# Shaping a minibinder for a Devosia DUF6950 protein

The starting design was a helical minibinder of 76 residues, modelled against a DUF6950 domain-containing protein from an unclassified Devosia. Every structure and outcome here reflects how a prediction model saw the interface, and none was measured in a lab.

Target, possibly one domain of the full protein: MQRKLIEFLHASAGRRFVLGQNDCCLLMADWWKAVHGVDPVPEWRGAYRTEAEKHALIEREGGLPAFINRLADAVGAKPTDSPAMGDIGIIDHNGVPYGAICTGTAGPAKCWAVRSETGIAFVTAPTVIAAWSIHE

Starting binder: NNMTEEEREAYERFKRWLMENYGLSERLAEEIIREIERVESEEELRRLRRKFKGLSLDQLNFFAHMFRLEMRAARQ

The binder's fourth helix lay across a target helix and the strands beside it. Binder residues Phe62, His65, Met66 and Leu69 covered a patch formed by the target's Ile6, Leu9, His10, Ala13 and Phe122. At one end, binder Asp58 hydrogen-bonded to target Thr118. Toward the other, binder Glu70 formed a salt bridge with target Arg3. From the binder's first helix, Phe14 and Trp17 leaned on target His10.

All mutations below are in the binder, and each round was built on the current lead and compared with it.

## 1. Glu70→His, Arg72→Tyr and Ala73→Ser

This variant was predicted to lose affinity. His70 gave up the salt bridge to target Arg3 and hydrogen-bonded to target His10 instead. Tyr72 only grazed target Thr105, whereas arginine had bonded to the backbone of Thr103. Ser73 gained a hydrogen bond to target Gln2, while binder Gln76 lost its own. The new bonds apparently did not repay the losses, though no single mutation could be blamed.

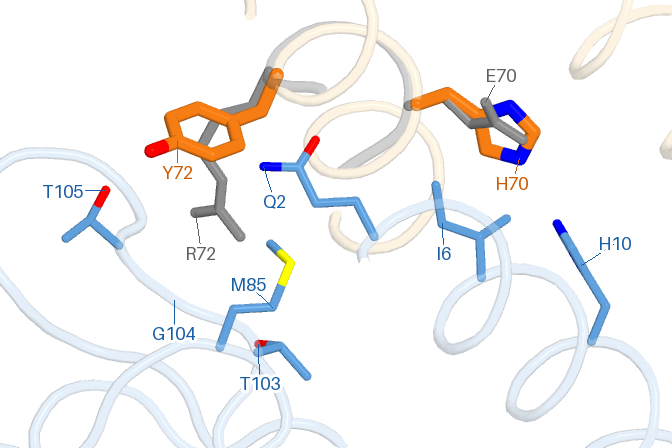
Arg72→Tyr and Glu70→His near target Ile6, His10, Thr103 and Thr105, with old side chains in gray, new ones in orange and target residues in blue. Here and below, any dashes link polar atoms that lie close in one sampled model; some don't hold up in repeat predictions, and the text doesn't count them.

## 2. Asp58→Glu

With Asp58→Glu in the sequence, predicted affinity was higher. Aspartate, on the fourth helix, had bonded to target Thr118. Glutamate kept that bond and also reached target Ser116. Its extra methylene probably let the carboxylate span both hydroxyl-bearing residues. Although binder Met66 and Leu69 slipped off target Phe122, this became the current lead.

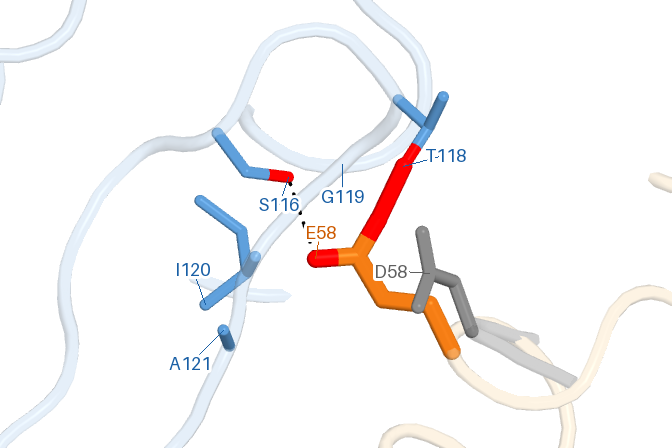
Asp58→Glu beside target Ser116 and Thr118.

## 3. Met66→Ile

Computed against the current lead, Met66→Ile came out negative for binding. Isoleucine touched the same target residues as methionine, Ile6, Leu9 and His10, so the local contacts did not explain the drop. A stiff, branched side chain may have fitted less comfortably than a flexible one. Further along, binder Glu58 stopped resting against target Thr118.

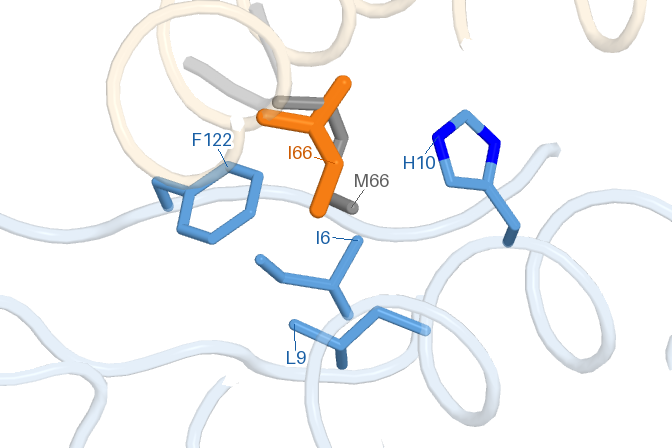
Met66→Ile among target Ile6, Leu9, His10 and Phe122.

## 4. Glu70→Arg

The modelled effect of Glu70→Arg on binding was a large reduction. Arginine still lay against target Ile6 and found a hydrogen bond to His10, but the salt bridge with Arg3 was gone. Binder Arg72 also lost its backbone bond to target Thr103. Reversing the charge likely turned an attraction to Arg3 into a repulsion.

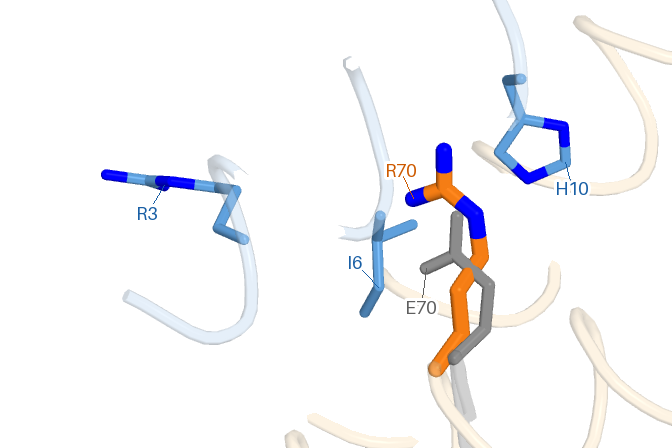
Glu70→Arg with target Arg3, Ile6 and His10.

## 5. Glu58→Ile, Glu70→Gln and Gln76→Ala

Given these mutations, the model expected diminished binding. Ile58 touched target Thr118 but could bond to neither it nor Ser116. Gln70, similar to glutamate in shape but uncharged, traded the Arg3 salt bridge for a bond to target His10. Ala76, at the binder's tail, let go of target Gln2. Binder Asn61 gained a backbone bond to target Phe122, which seemed too little to offset the polar losses.

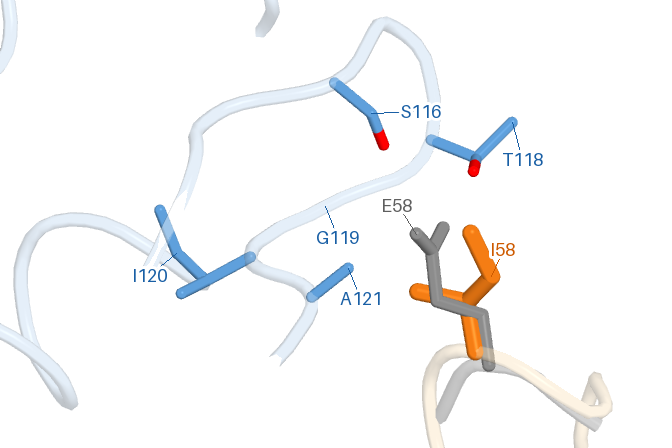
Glu58→Ile beside target Ser116 and Thr118.

## 6. Glu58→Asp, Phe62→Gly and Met66→Phe

This variant lost a great deal of predicted affinity, and the model could not place it on the target with confidence. Gly62 removed the ring that had covered target Ala13, Ile120 and Phe122. Phe66 put a rigid ring where methionine had fitted, and Asp58 undid the gain from round 2. Disturbing the hydrophobic center was a plausible cause, but the effects could not be separated.

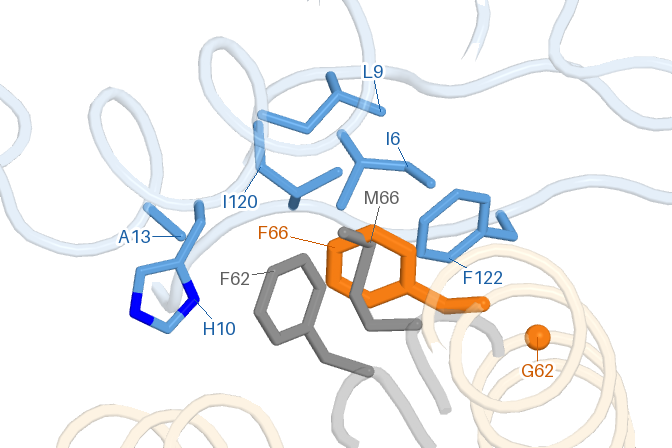
Met66→Phe and Phe62→Gly with target Ile6, Leu9, His10, Ala13, Ile120 and Phe122.

## 7. Arg13→Glu, Leu69→Met and Gln76→His

Once these mutations were in, computed affinity was lower. Glu13, on the first helix, removed a positive charge near target Arg3 but formed no lasting contact. Met69 extended beyond target Ile6 to Leu5 and Thr103, while His76 lost the hydrogen bond to target Gln2. That bond may have mattered, but the contacts gave no clear explanation. Touching more of the target was no guarantee of a better prediction.

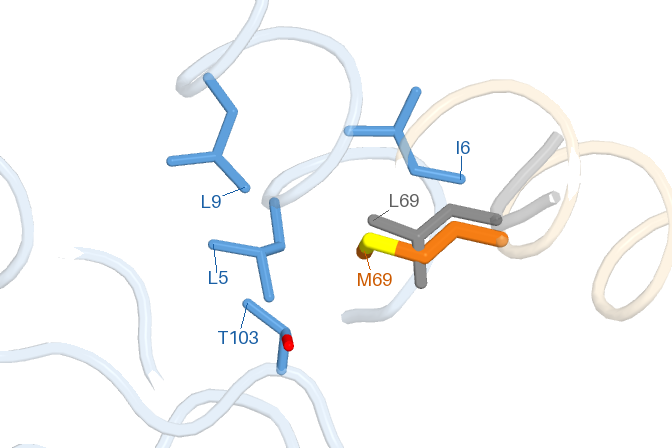
Leu69→Met among target Leu5, Ile6, Leu9 and Thr103.

## 8. Met66→Gly

For Met66→Gly, the computed outcome was strongly negative for binding, and no reliable bound arrangement emerged. Glycine had no side chain to fill the space against target Ile6, Leu9 and His10, and it also tends to destabilize helices. Either effect could have undermined the middle of the interface.

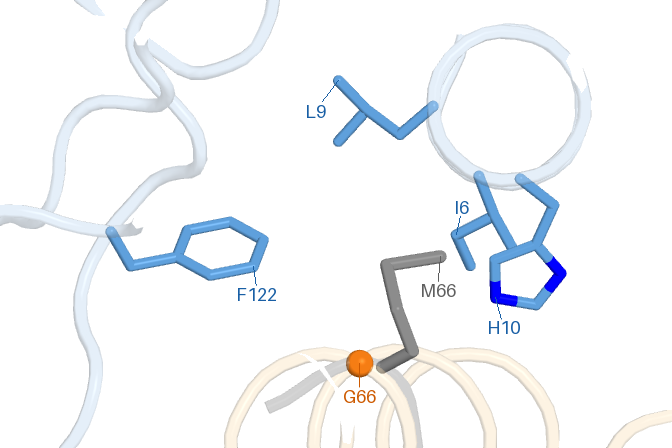
Met66→Gly with target Ile6, Leu9, His10 and Phe122.

## 9. Trp17→Val

The effect of Trp17→Val on predicted binding was an improvement. Tryptophan had both pressed against target His10 and hydrogen-bonded to it, and valine kept only the nonpolar contact. Losing a bond does not explain a gain, though a smaller side chain may have eased crowding around the histidine. Val17 joined Glu58 in the current lead.

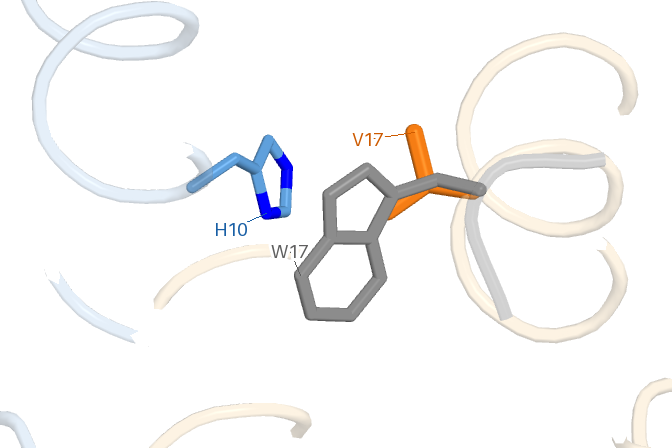
Trp17→Val next to target His10.

## 10. Phe14→Leu

Given Phe14→Leu, the model expected weaker binding. The phenylalanine on the first helix had sat firmly against target His10, while leucine hardly reached it. A broad, flat ring probably suited the histidine better, and a new bond from binder Glu70 to His10 did not compensate.

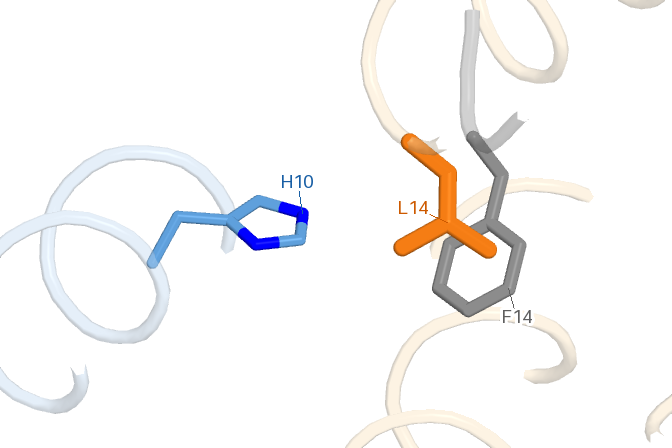
Phe14→Leu next to target His10.

## 11. Met66→His

The Met66→His variant was predicted to lose much of its affinity, and its position on the target became uncertain. A polar, rigid ring was probably a poor match for target Ile6 and Leu9. Together with the isoleucine and glycine results, this suggested that the site needed both the reach and the pliable, nonpolar character of methionine.

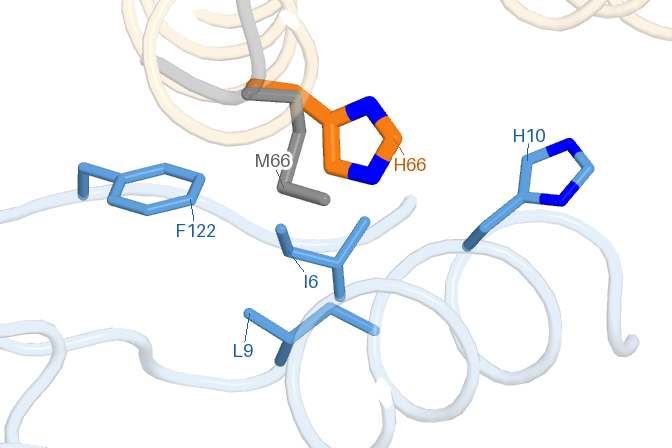
Met66→His with target Ile6, Leu9, His10 and Phe122.

## 12. Phe62→His

With Phe62→His in place, predicted affinity was essentially unchanged. Histidine stayed against target Ile120 and Phe122 and added a bond to the Ile120 backbone, but lost touch with His10 and Ala13. The new bond may have balanced the smaller contact surface. The current lead kept Phe62.

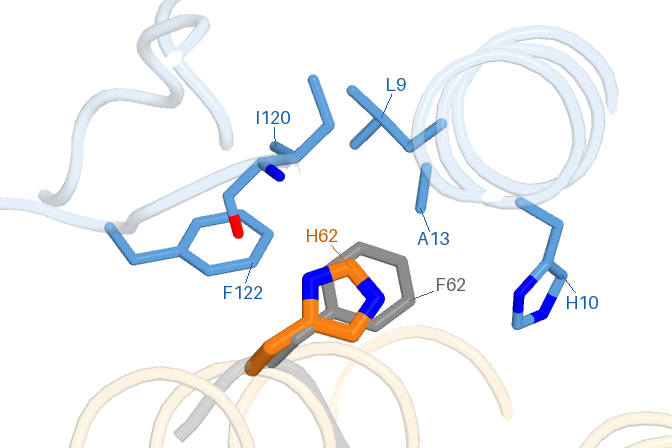
Phe62→His among target His10, Ala13, Ile120 and Phe122.

## 13. Phe14→Leu, Glu70→Trp and Gln76→Tyr

Computed against the current lead, this set was sharply negative for binding, and the model found no convincing way to seat it. Leu14 had already been unfavorable alone. Trp70 removed the charge that paired with target Arg3, and Tyr76 replaced a hydrogen-bond partner of target Gln2. These costs may have compounded.

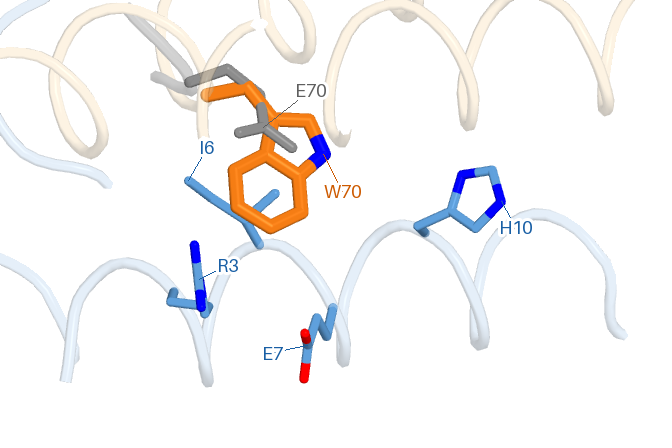
Glu70→Trp with target Arg3, Ile6, Glu7 and His10.

## 14. Phe62→Tyr

The predicted effect of Phe62→Tyr was roughly neutral. Tyrosine kept phenylalanine's contacts with target His10, Ala13, Ile120 and Phe122, and added hydrogen bonds to His10 and the Leu9 backbone. Those bonds may only have repaid the cost of taking a hydroxyl out of water. The position seemed tolerant of different aromatic rings, and Phe62 stayed.

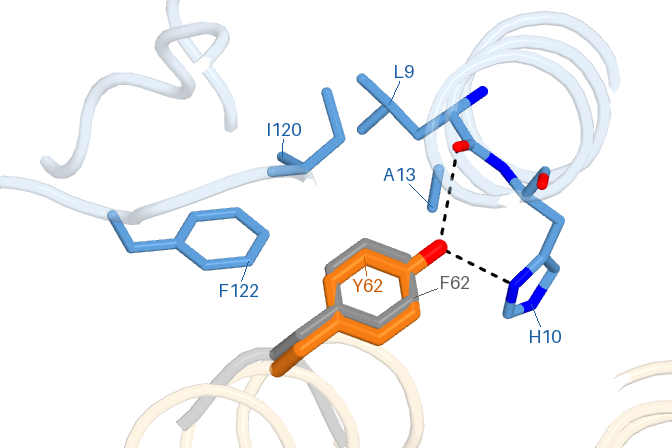
Phe62→Tyr among target Leu9, His10, Ala13, Ile120 and Phe122.

## 15. Leu48→Val, Leu55→Phe and Ala73→Val

Given these mutations, the model expected improved binding. Alanine at 73 had touched only target Gln2, whereas valine also reached Ile6 and Met85, and binder Leu69 now met Met85 too. Positions 48, on the third helix, and 55, in a loop, had no stable target contact before or after. A broader hydrophobic patch was the visible explanation, but the other mutations could have helped through the binder's fold. All three entered the current lead.

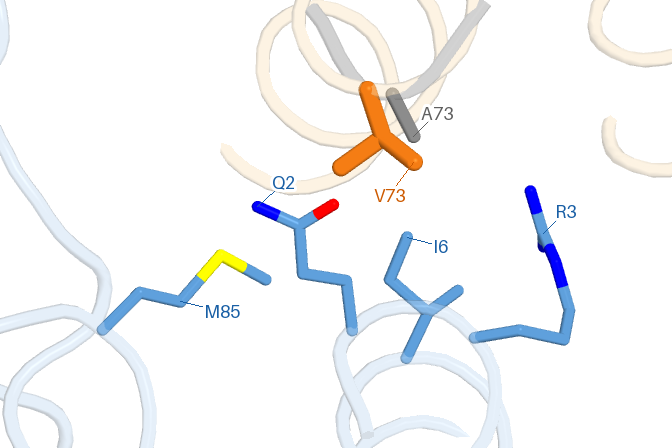
Ala73→Val among target Gln2, Ile6 and Met85.

## 16. Phe14→Leu, Asn21→Arg and Arg72→Glu

This variant lost predicted affinity. Leu14 again only brushed target His10, although Arg21 reached both His10 and Ala11 where asparagine had made little contact. Glu72 shifted the backbone bonds from target Thr103 and Thr105 to Thr105 and Ala106. With the unfavorable Leu14 present, the other mutations could not be judged individually.

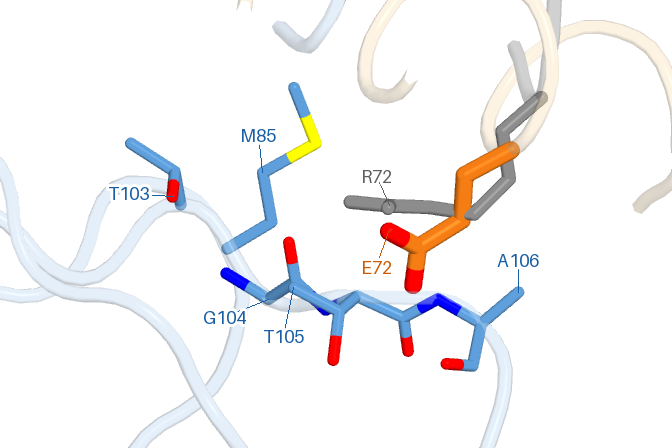
Arg72→Glu beside target Thr103, Thr105 and Ala106.

## 17. Phe14→Leu

With Phe14→Leu alone on the updated lead, computed affinity was again lower. Leucine fell short of target His10, and binder Met66 lost contact with target Phe122. The repeat strengthened the case for a ring at position 14 and showed that Leu14 might account for the previous round's decline.

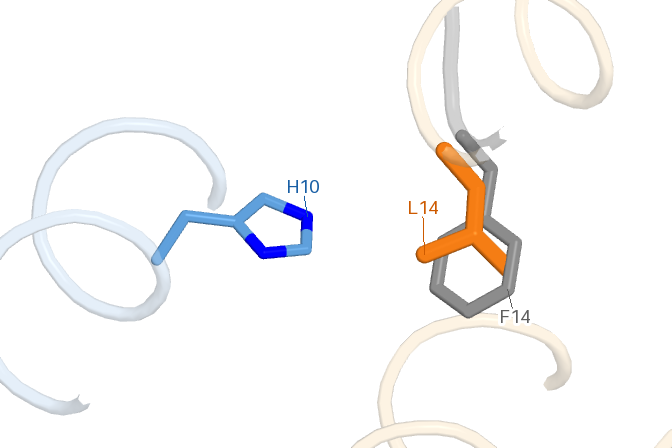
Phe14→Leu beside target His10.

## 18. Glu58→Tyr, His65→Ser and Glu70→Gly

The computed outcome for this combination was negative for binding. Tyr58 rested against target Thr118 without glutamate's bonds to it and Ser116. Ser65 still touched target Phe122, as histidine had. Gly70 lost the Arg3 salt bridge and most of its contact with target Ile6. As in round 5, removing both acidic anchors was a likely cause.

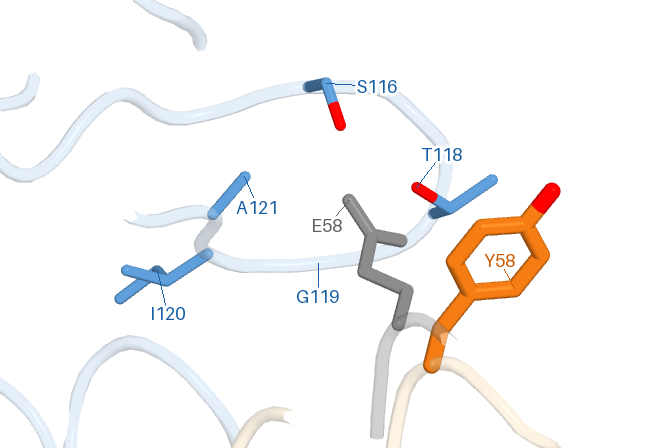
Glu58→Tyr beside target Ser116 and Thr118.

## 19. Tyr22→Met

The modelled effect of Tyr22→Met on binding was a reduction. Tyrosine, on the first helix, had only skimmed target Ala13, and methionine made no persistent contact. So small a change hardly explained the result, though the ring may have helped support the binder's own structure.

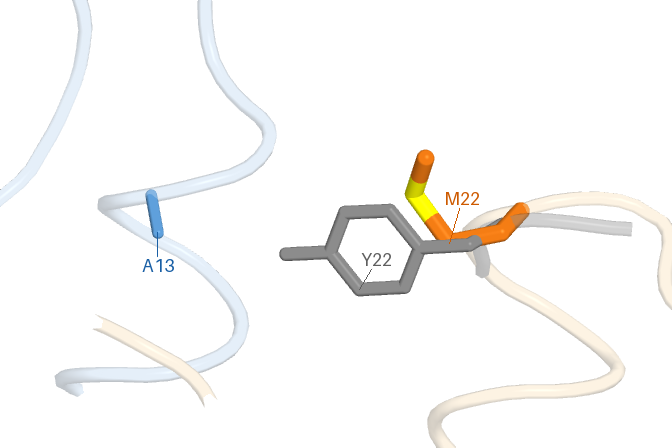
Tyr22→Met near target Ala13.

## The best design

The best design came from round 15 and carried Trp17→Val, Leu48→Val, Leu55→Phe, Asp58→Glu and Ala73→Val. Its predicted binding was far better than that of the starting design, and its interface was modelled with confidence.

Final binder: NNMTEEEREAYERFKRVLMENYGLSERLAEEIIREIERVESEEELRRVRRKFKGFSLEQLNFFAHMFRLEMRVARQ

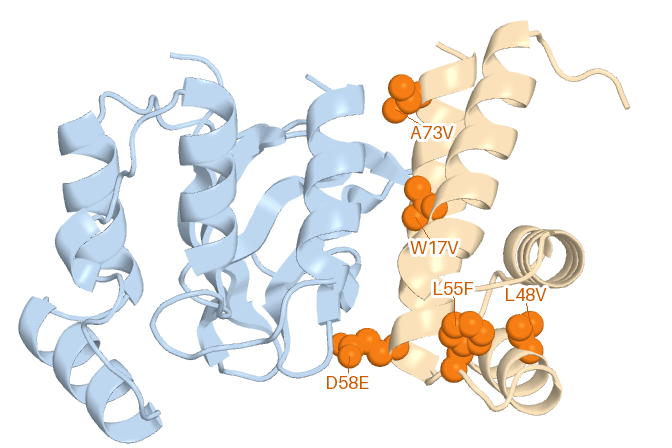
The final complex, with the target in pale blue, the binder in pale orange and the side chains that differ from the start as orange spheres.

## What this target wants

The predictions favored a hydrophobic center on the binder's fourth helix. Met66 fitted against target Ile6, Leu9, His10 and Phe122, and every replacement tried there fared worse. Position 62 accepted phenylalanine, tyrosine or histidine over target Ile120 and Phe122. Leu69 and Val73 extended the patch to target Met85, although Val73 was never tested alone.

On either side, the predictions favored acidic anchors: Glu58 reaching target Ser116 and Thr118, and Glu70 pairing with target Arg3. Against target His10, they preferred an aromatic ring at binder position 14 and compact valine over tryptophan at 17. They also favored keeping Tyr22. Binder Arg72 and Gln76 supplied hydrogen bonds at the edge, but their individual worth was not isolated.

The clearest things to avoid, by these predictions, were glycine or histidine at position 66 and a positive charge at 70. Extra hydrogen bonds were not reliably rewarded, especially when they came at the expense of the salt bridge.